The target is a DUF192 domain-containing protein from Roseobacteraceae.

Target sequence: MTVTGEWGQARFHVQVADDNAERGRGLMFVEEMPTMAGMLFVYEAPQRASFWMANTLIPLDMIFAAPDGTVTRVHHEAIPHDRTPIDGGDNVRYVLEINGGLAAQLGISEGDVLQHPAIGPDPALPCR

Starting minibinder sequence: QSELELERQERELEDQILGTEHYIPETREQIRELEAAGSTDAKDQAFLRWLQNHDVRSQIVLANLRVELAETRARLAAARQ

Backbone model:
Amino acid sequence: MTVTGEWGQARFHVQVADDNAERGRGLMFVEEMPTMAGMLFVYEAPQRASFWMANTLIPLDMIFAAPDGTVTRVHHEAIPHDRTPIDGGDNVRYVLEINGGLAAQLGISEGDVLQHPAIGPDPALPCR
Amino acid sequence: QSELELERQERELEDQILGTEHYIPETREQIRELEAAGSTDAKDQAFLRWLQNHDVRSQIVLANLRVELAETRARLAAARQ
């Protein structure tokens, strides 16, 4: 998958979480992850997103996106083990989780665009 | 532990087990796809190695969760007597 902004592009290897069980487990129990790896959460419909770090061992950035893949919010460096809900805001259909601090290093921000085959049917940036 | 806490713990363990079980075939499919592609790209190889380790760790996590679930259910049964 690709994230595109004014800063350029970055390619990530992701696993997809597209049902309730996969989304609920997420990256729990993962002790390390390659720099350019992550998880793409896919919901059946846009909703208000709420995430937490229960049983999550590494810091993560959470990148929330609208139905067309446009980034609407970035939560930087979520704290491992923290059960406090993180509000992703409204109209969220996709969430990209990556290693904590990387979003800031790359300049990932609101208005950037996620590209993945699971993003549709009307993506802001279609995949080839 | 109260019965309510045990019931909550049971549901959390059931959800974690189900989620882990759902990921295993997807992880194994991604491993097969990357192996078949034969890429020499360093990022692809790093992700392949991580997927292989992740598959092994998921089996260990699943076994541990199943033990915890069985213990929680035993405590819940005792509390309901």

Every statement about binding here is a prediction from a modeled interface, with structures and outcomes alike computed rather than measured.

The first mutant puts glutamine in place of Trp50, on the binder's second helix, and predicted affinity falls sharply. The tryptophan lies against the target's Gln15, Glu32, Met33 and Pro34 and hydrogen bonds to the backbone of Glu32. With glutamine, no reliable bound arrangement emerges. Glutamine can still donate a hydrogen bond, so the broad ring is probably what it fails to replace.

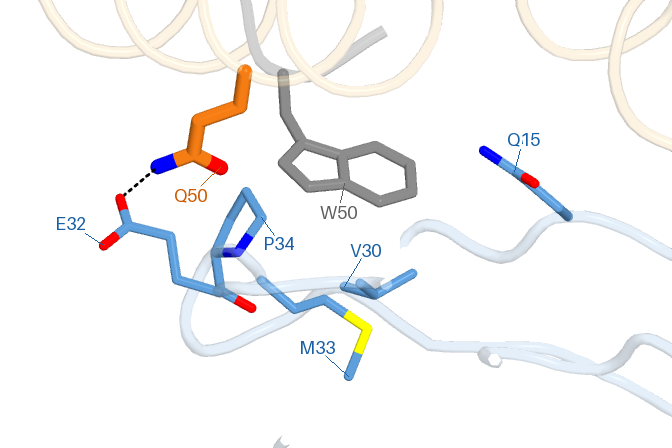
Glutamine (orange) in place of the binder's Trp50 (gray), with target residues including Gln15, Glu32, Met33 and Pro34 in blue. These views use one predicted model apiece and draw its polar contacts as dashes; the discussion ignores those that don't recur across predictions.

Next come two substitutions together: glutamate in place of Gln16 on the first helix, and phenylalanine in place of Trp50. Predicted binding is much weaker, and the binder cannot be placed with confidence. Gln16 only grazes the target's Arg25, Met28, Phe29 and Asn55. Phenylalanine is smaller than tryptophan and lacks its hydrogen bond donor, which makes it a likely culprit, though the new charge may also hurt.

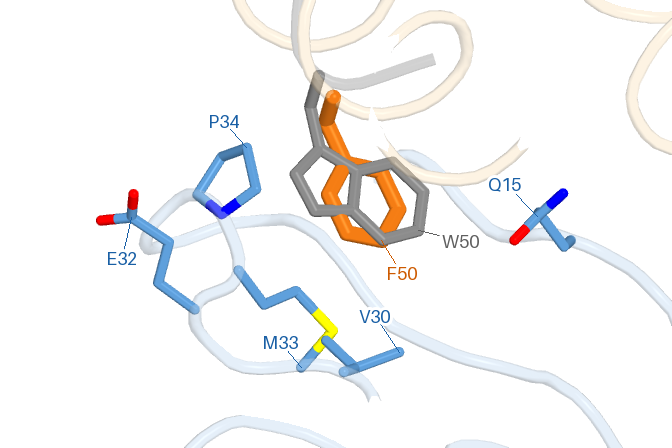
Phenylalanine in place of Trp50, beside the target's Gln15, Glu32, Met33 and Pro34.

With methionine in place of Gln16 and alanine in place of Val61, predicted affinity falls steeply. Val61, on the second helix, rests against the target's Phe29, and the mutant has no dependable docked structure. Alanine may be too short to reach that ring, or methionine may fit poorly nearby. The two effects cannot be separated here.

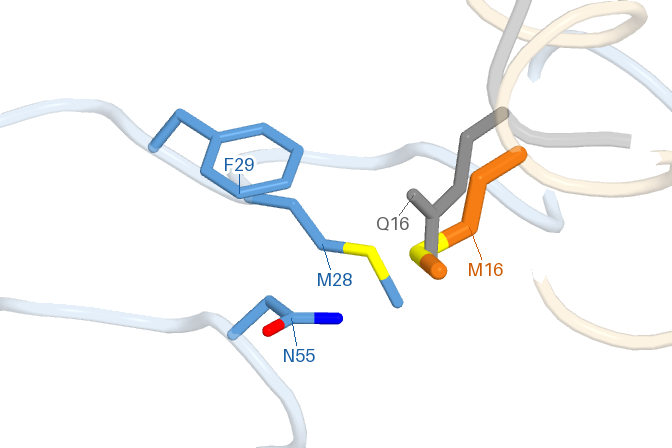
Methionine in place of Gln16, near the target's Met28, Phe29 and Asn55.

Aspartate in place of His22, on the first helix, makes predicted binding weaker. The histidine hydrogen bonds to the target's Asp19 and sits against its Ala21 and Glu22. The mutant's placement is uncertain, but a negative charge between those acidic side chains would plausibly turn attraction into repulsion.

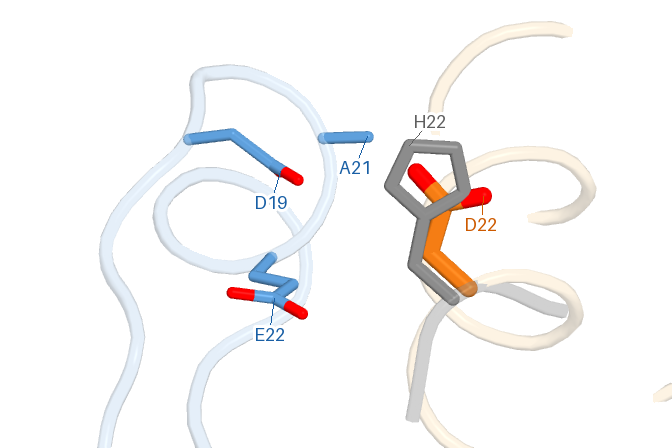
Aspartate in place of His22, with the target's Asp19, Ala21 and Glu22.

One position along, threonine in place of Tyr23 leaves predicted affinity about the same. The tyrosine contacts the target's Glu22, Arg25 and Met39 and hydrogen bonds to the Glu22 backbone, whereas threonine merely brushes Arg25. Elsewhere, the binder's Gln30 settles against target Gln15, and its Arg8 comes near the similarly charged target Arg83. These contacts do not explain why losing the ring costs so little. The parent sequence, meaning the best design so far, keeps tyrosine.

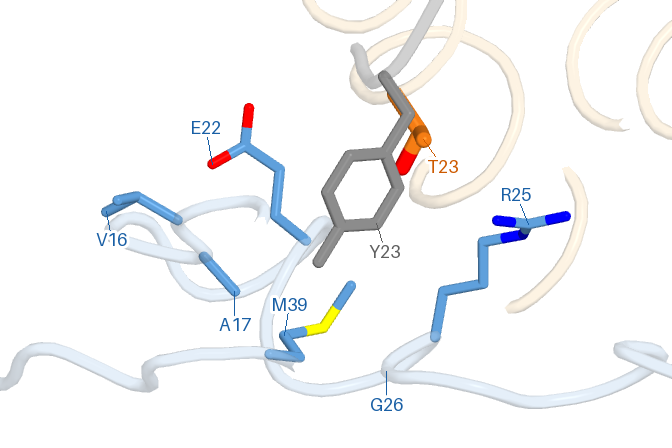
Threonine in place of Tyr23, among target residues including Glu22, Arg25 and Met39.

Predicted binding is far weaker with phenylalanine in place of Val61. Valine's contact with the target's Phe29 gives way to a complex too uncertain to interpret. Aromatic rings often pair well, but this spot may have room only for a compact side chain.

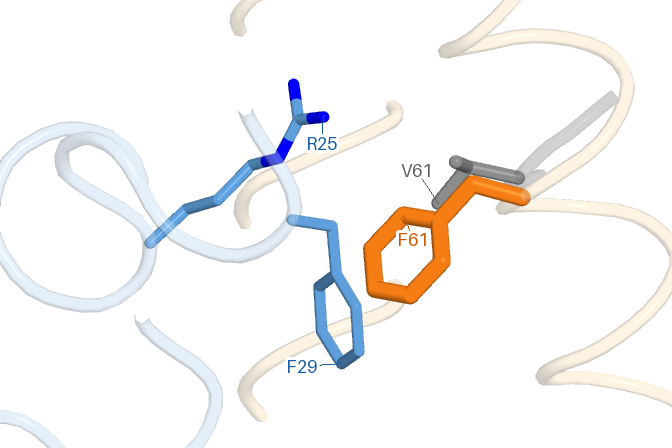
Phenylalanine in place of Val61, next to the target's Arg25 and Phe29.

When methionine goes in place of Leu51 on the second helix, predicted affinity falls. Leucine leans on the target's Gln15, while the mutant finds no convincing position on the target. Both residues are hydrophobic, so leucine's branched, less flexible shape may be what matters.

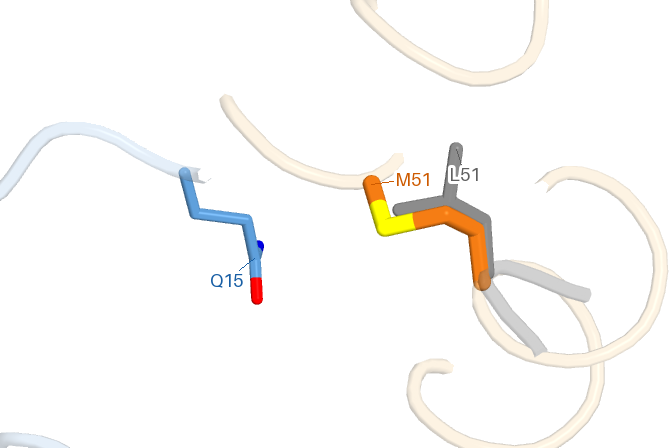
Methionine in place of Leu51, beside the target's Gln15.

Another mutant combines alanine in place of Gln16 with tyrosine in place of Phe47, and predicted binding is stronger. Alanine nestles against the target's Phe29, which glutamine hardly touches. On the second helix, tyrosine keeps phenylalanine's contacts with the target's His13 and Ala37. Meanwhile, the binder's Trp50 and Leu51 lose their packing against target Gln15, and its Arg8 approaches target Arg83. A snugger nonpolar fit at Phe29 could explain the gain, but neither substitution is tested alone. Both enter the parent sequence.

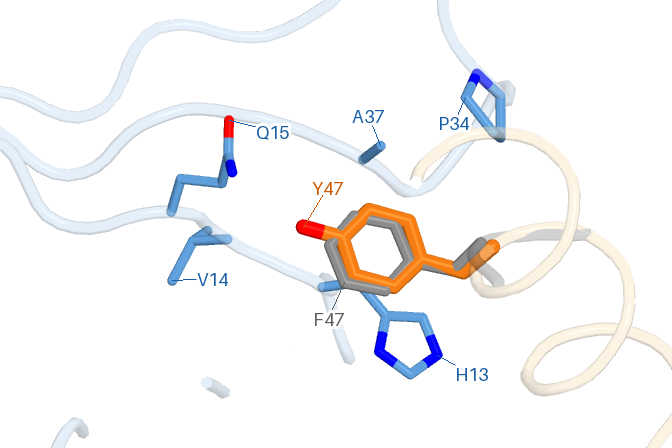
Tyrosine in place of Phe47, with target residues including His13, Pro34 and Ala37.

Tyrosine in place of Gly19, on the first helix, causes a large fall in predicted affinity. The glycine lies just within reach of the target's Ala21, Glu22 and Arg25, and the mutant yields no trustworthy complex. A bulky ring probably has nowhere to go where the helix passes so close to the target.

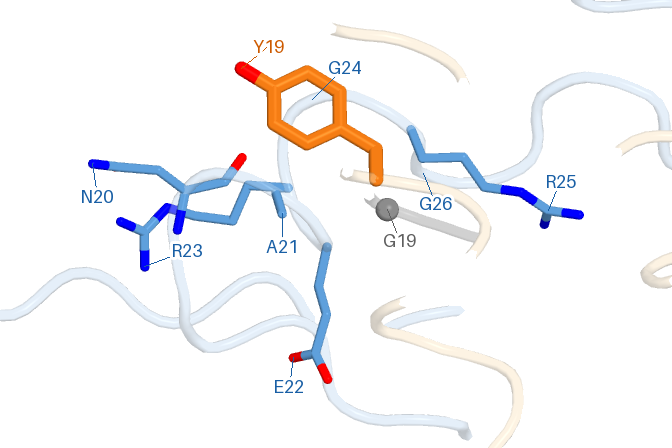
Tyrosine in place of Gly19, overlaid on the parent sequence's bound position, with target residues including Ala21, Glu22 and Arg25.

With leucine in place of Glu12, also on the first helix, predicted binding is weaker. The substitution trades a salt bridge to the target's Arg83 for nonpolar contact with its Trp52. The binder's Leu18 also loses contact with target Ala21, while its Arg8 is no longer close to Arg83. The new packing and reduced repulsion apparently do not make up for what is lost.

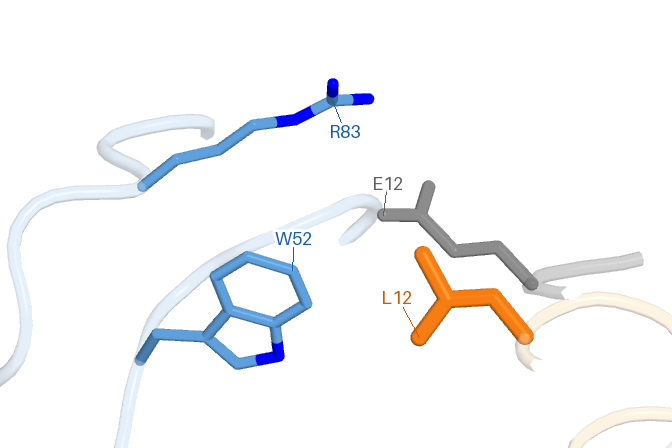
Leucine in place of Glu12, near the target's Trp52 and Arg83.

Putting tyrosine in place of Leu18 makes predicted affinity fall a long way. This first-helix leucine meets the small, nonpolar Ala21 of the target. The mutant's binding geometry is unresolved, but a long ring with a polar tip may be a poor match for so small a patch.

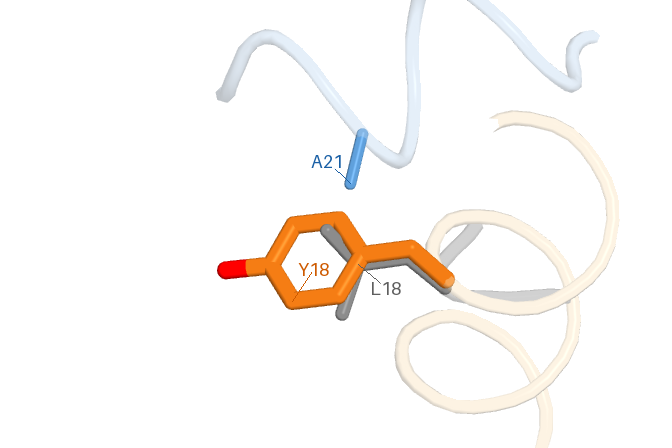
Tyrosine in place of Leu18, beside the target's Ala21.

Histidine in place of Tyr47 gives much weaker predicted binding. Tyrosine, like phenylalanine before it, covers the target's His13 and Ala37, whereas histidine leaves the docking in doubt. Its smaller, more polar ring probably covers that surface less well.

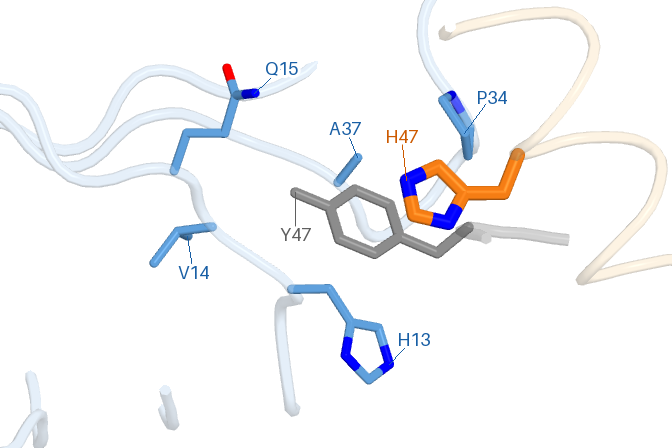
Histidine in place of Tyr47, with the target's His13, Val14, Gln15, Pro34 and Ala37.

Back on the first helix, asparagine goes in place of Glu26, and predicted affinity rises. The glutamate holds a negative charge close to the target's Asp18 and Glu22. Neutral asparagine instead hydrogen bonds to Glu22 and to the backbone of target Val16, so the gain likely comes from exchanging repulsion for attraction.

Nearby contacts shift too. The binder's Tyr23 gives up its bond to the target's Glu22 backbone to bond with and lie against target Gln15, which binder Leu51 also touches again. The binder's Thr20 loses its hydrogen bond to target Arg25, and its His22 no longer presses on target Glu22. Asn26 joins the parent sequence.

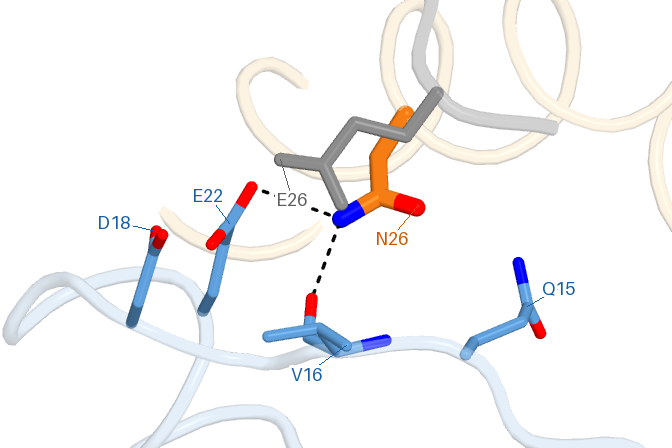
Asparagine in place of Glu26, among the target's Gln15, Val16, Asp18 and Glu22.

With glutamine in place of His54 on the second helix, predicted binding is much stronger. Histidine only skims the target's Gln15, Arg25 and Val30, and glutamine makes similarly faint contact with Val30 and Glu32. A flexible amide might be easier to accommodate than a ring, but the contacts do not account for so large a gain. Gln54 is carried forward.

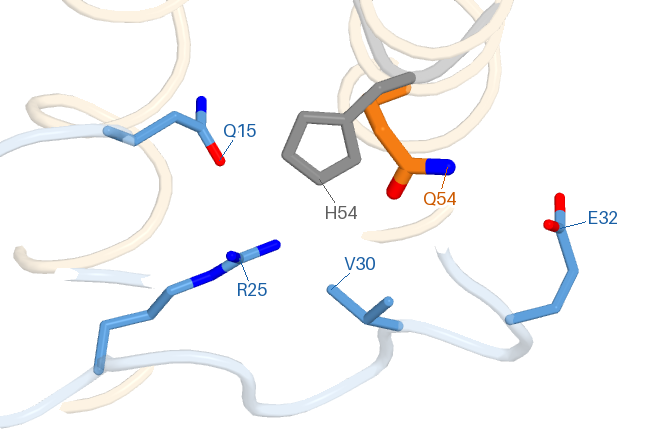
Glutamine in place of His54, with the target's Gln15, Arg25, Val30 and Glu32.

Serine in place of Tyr47 brings a steep fall in predicted affinity. The ring that lies on the target's His13 and Ala37 is gone, and no credible bound structure remains. Serine offers a hydroxyl just as tyrosine does, which suggests that the ring is the important part.

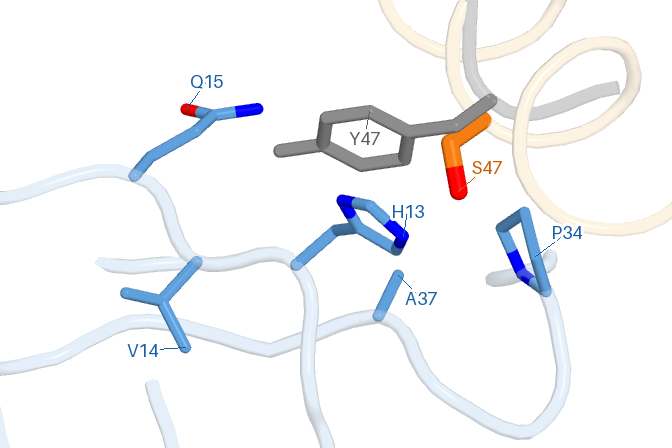
Serine in place of Tyr47, near target residues including His13 and Ala37.

A mutant with alanine in place of Gly19 shows far weaker predicted binding. Glycine makes only light contact with the target's Ala21 and Arg25, whereas alanine presses against Arg25. Around it, the binder's Leu18 leaves target Ala21, its His22 loses the hydrogen bond to target Asp19, and its Tyr23 leaves target Met39. Even a methyl group seems enough to unseat this stretch of helix, consistent with the result for tyrosine here.

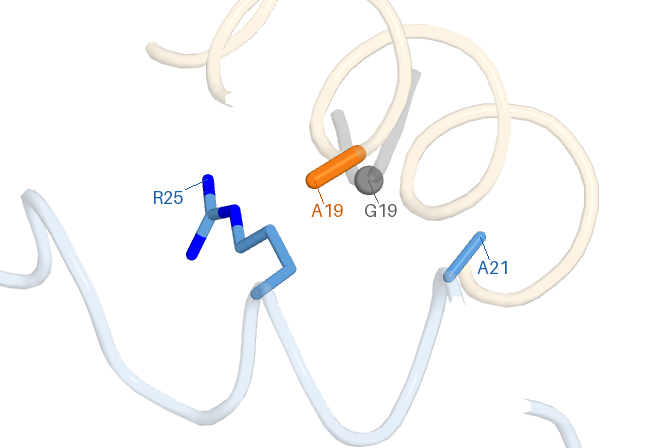
Alanine in place of Gly19, beside the target's Ala21 and Arg25.

The best design overall carries alanine in place of Gln16, asparagine in place of Glu26, tyrosine in place of Phe47 and glutamine in place of His54. Its predicted binding is much stronger than that of the starting design, and its interface is modeled with confidence.

Best sequence: QSELELERQERELEDAILGTEHYIPNTREQIRELEAAGSTDAKDQAYLRWLQNQDVRSQIVLANLRVELAETRARLAAARQ

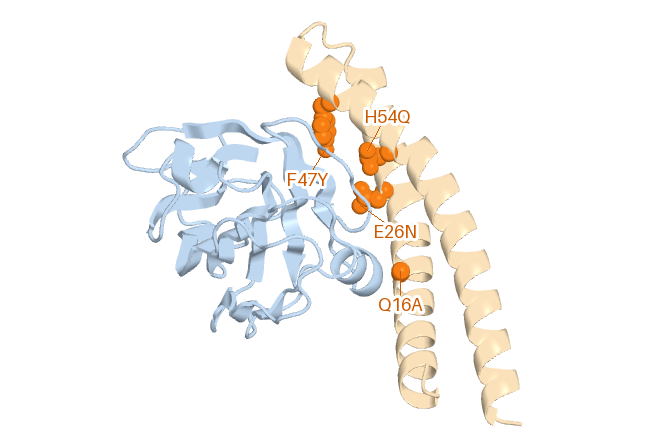
The whole complex, with the target in pale blue, the binder in pale orange and the side chains that differ from the start as orange spheres.

Against this target, the predictions favor a second helix with well-fitted hydrophobic side chains. That means tryptophan at binder position 50 for the target's Met33, Pro34 and Glu32 backbone, and a six-membered aromatic ring at 47 for its His13 and Ala37. Leucine suits position 51, beside target Gln15, and compact valine suits 61, beside target Phe29. Glutamine is strongly preferred to histidine at 54, for reasons that remain unclear.

On the first helix, they favor a close approach and compatible charges: glycine at 19, leucine at 18 and perhaps alanine at 16, whose benefit is seen only alongside Tyr47. Glutamate at 12 pairs with the target's Arg83, while histidine at 22 and asparagine at 26 offer hydrogen bonds to the target's acidic patch of Asp18, Asp19 and Glu22. Position 23 appears more forgiving, at least in the starting design. The choices predicted to weaken binding are negative charge facing that acidic patch, a side chain added at 19, large rings at 18 or 61, and small or more polar replacements that give up the ring surface at 47 and 50.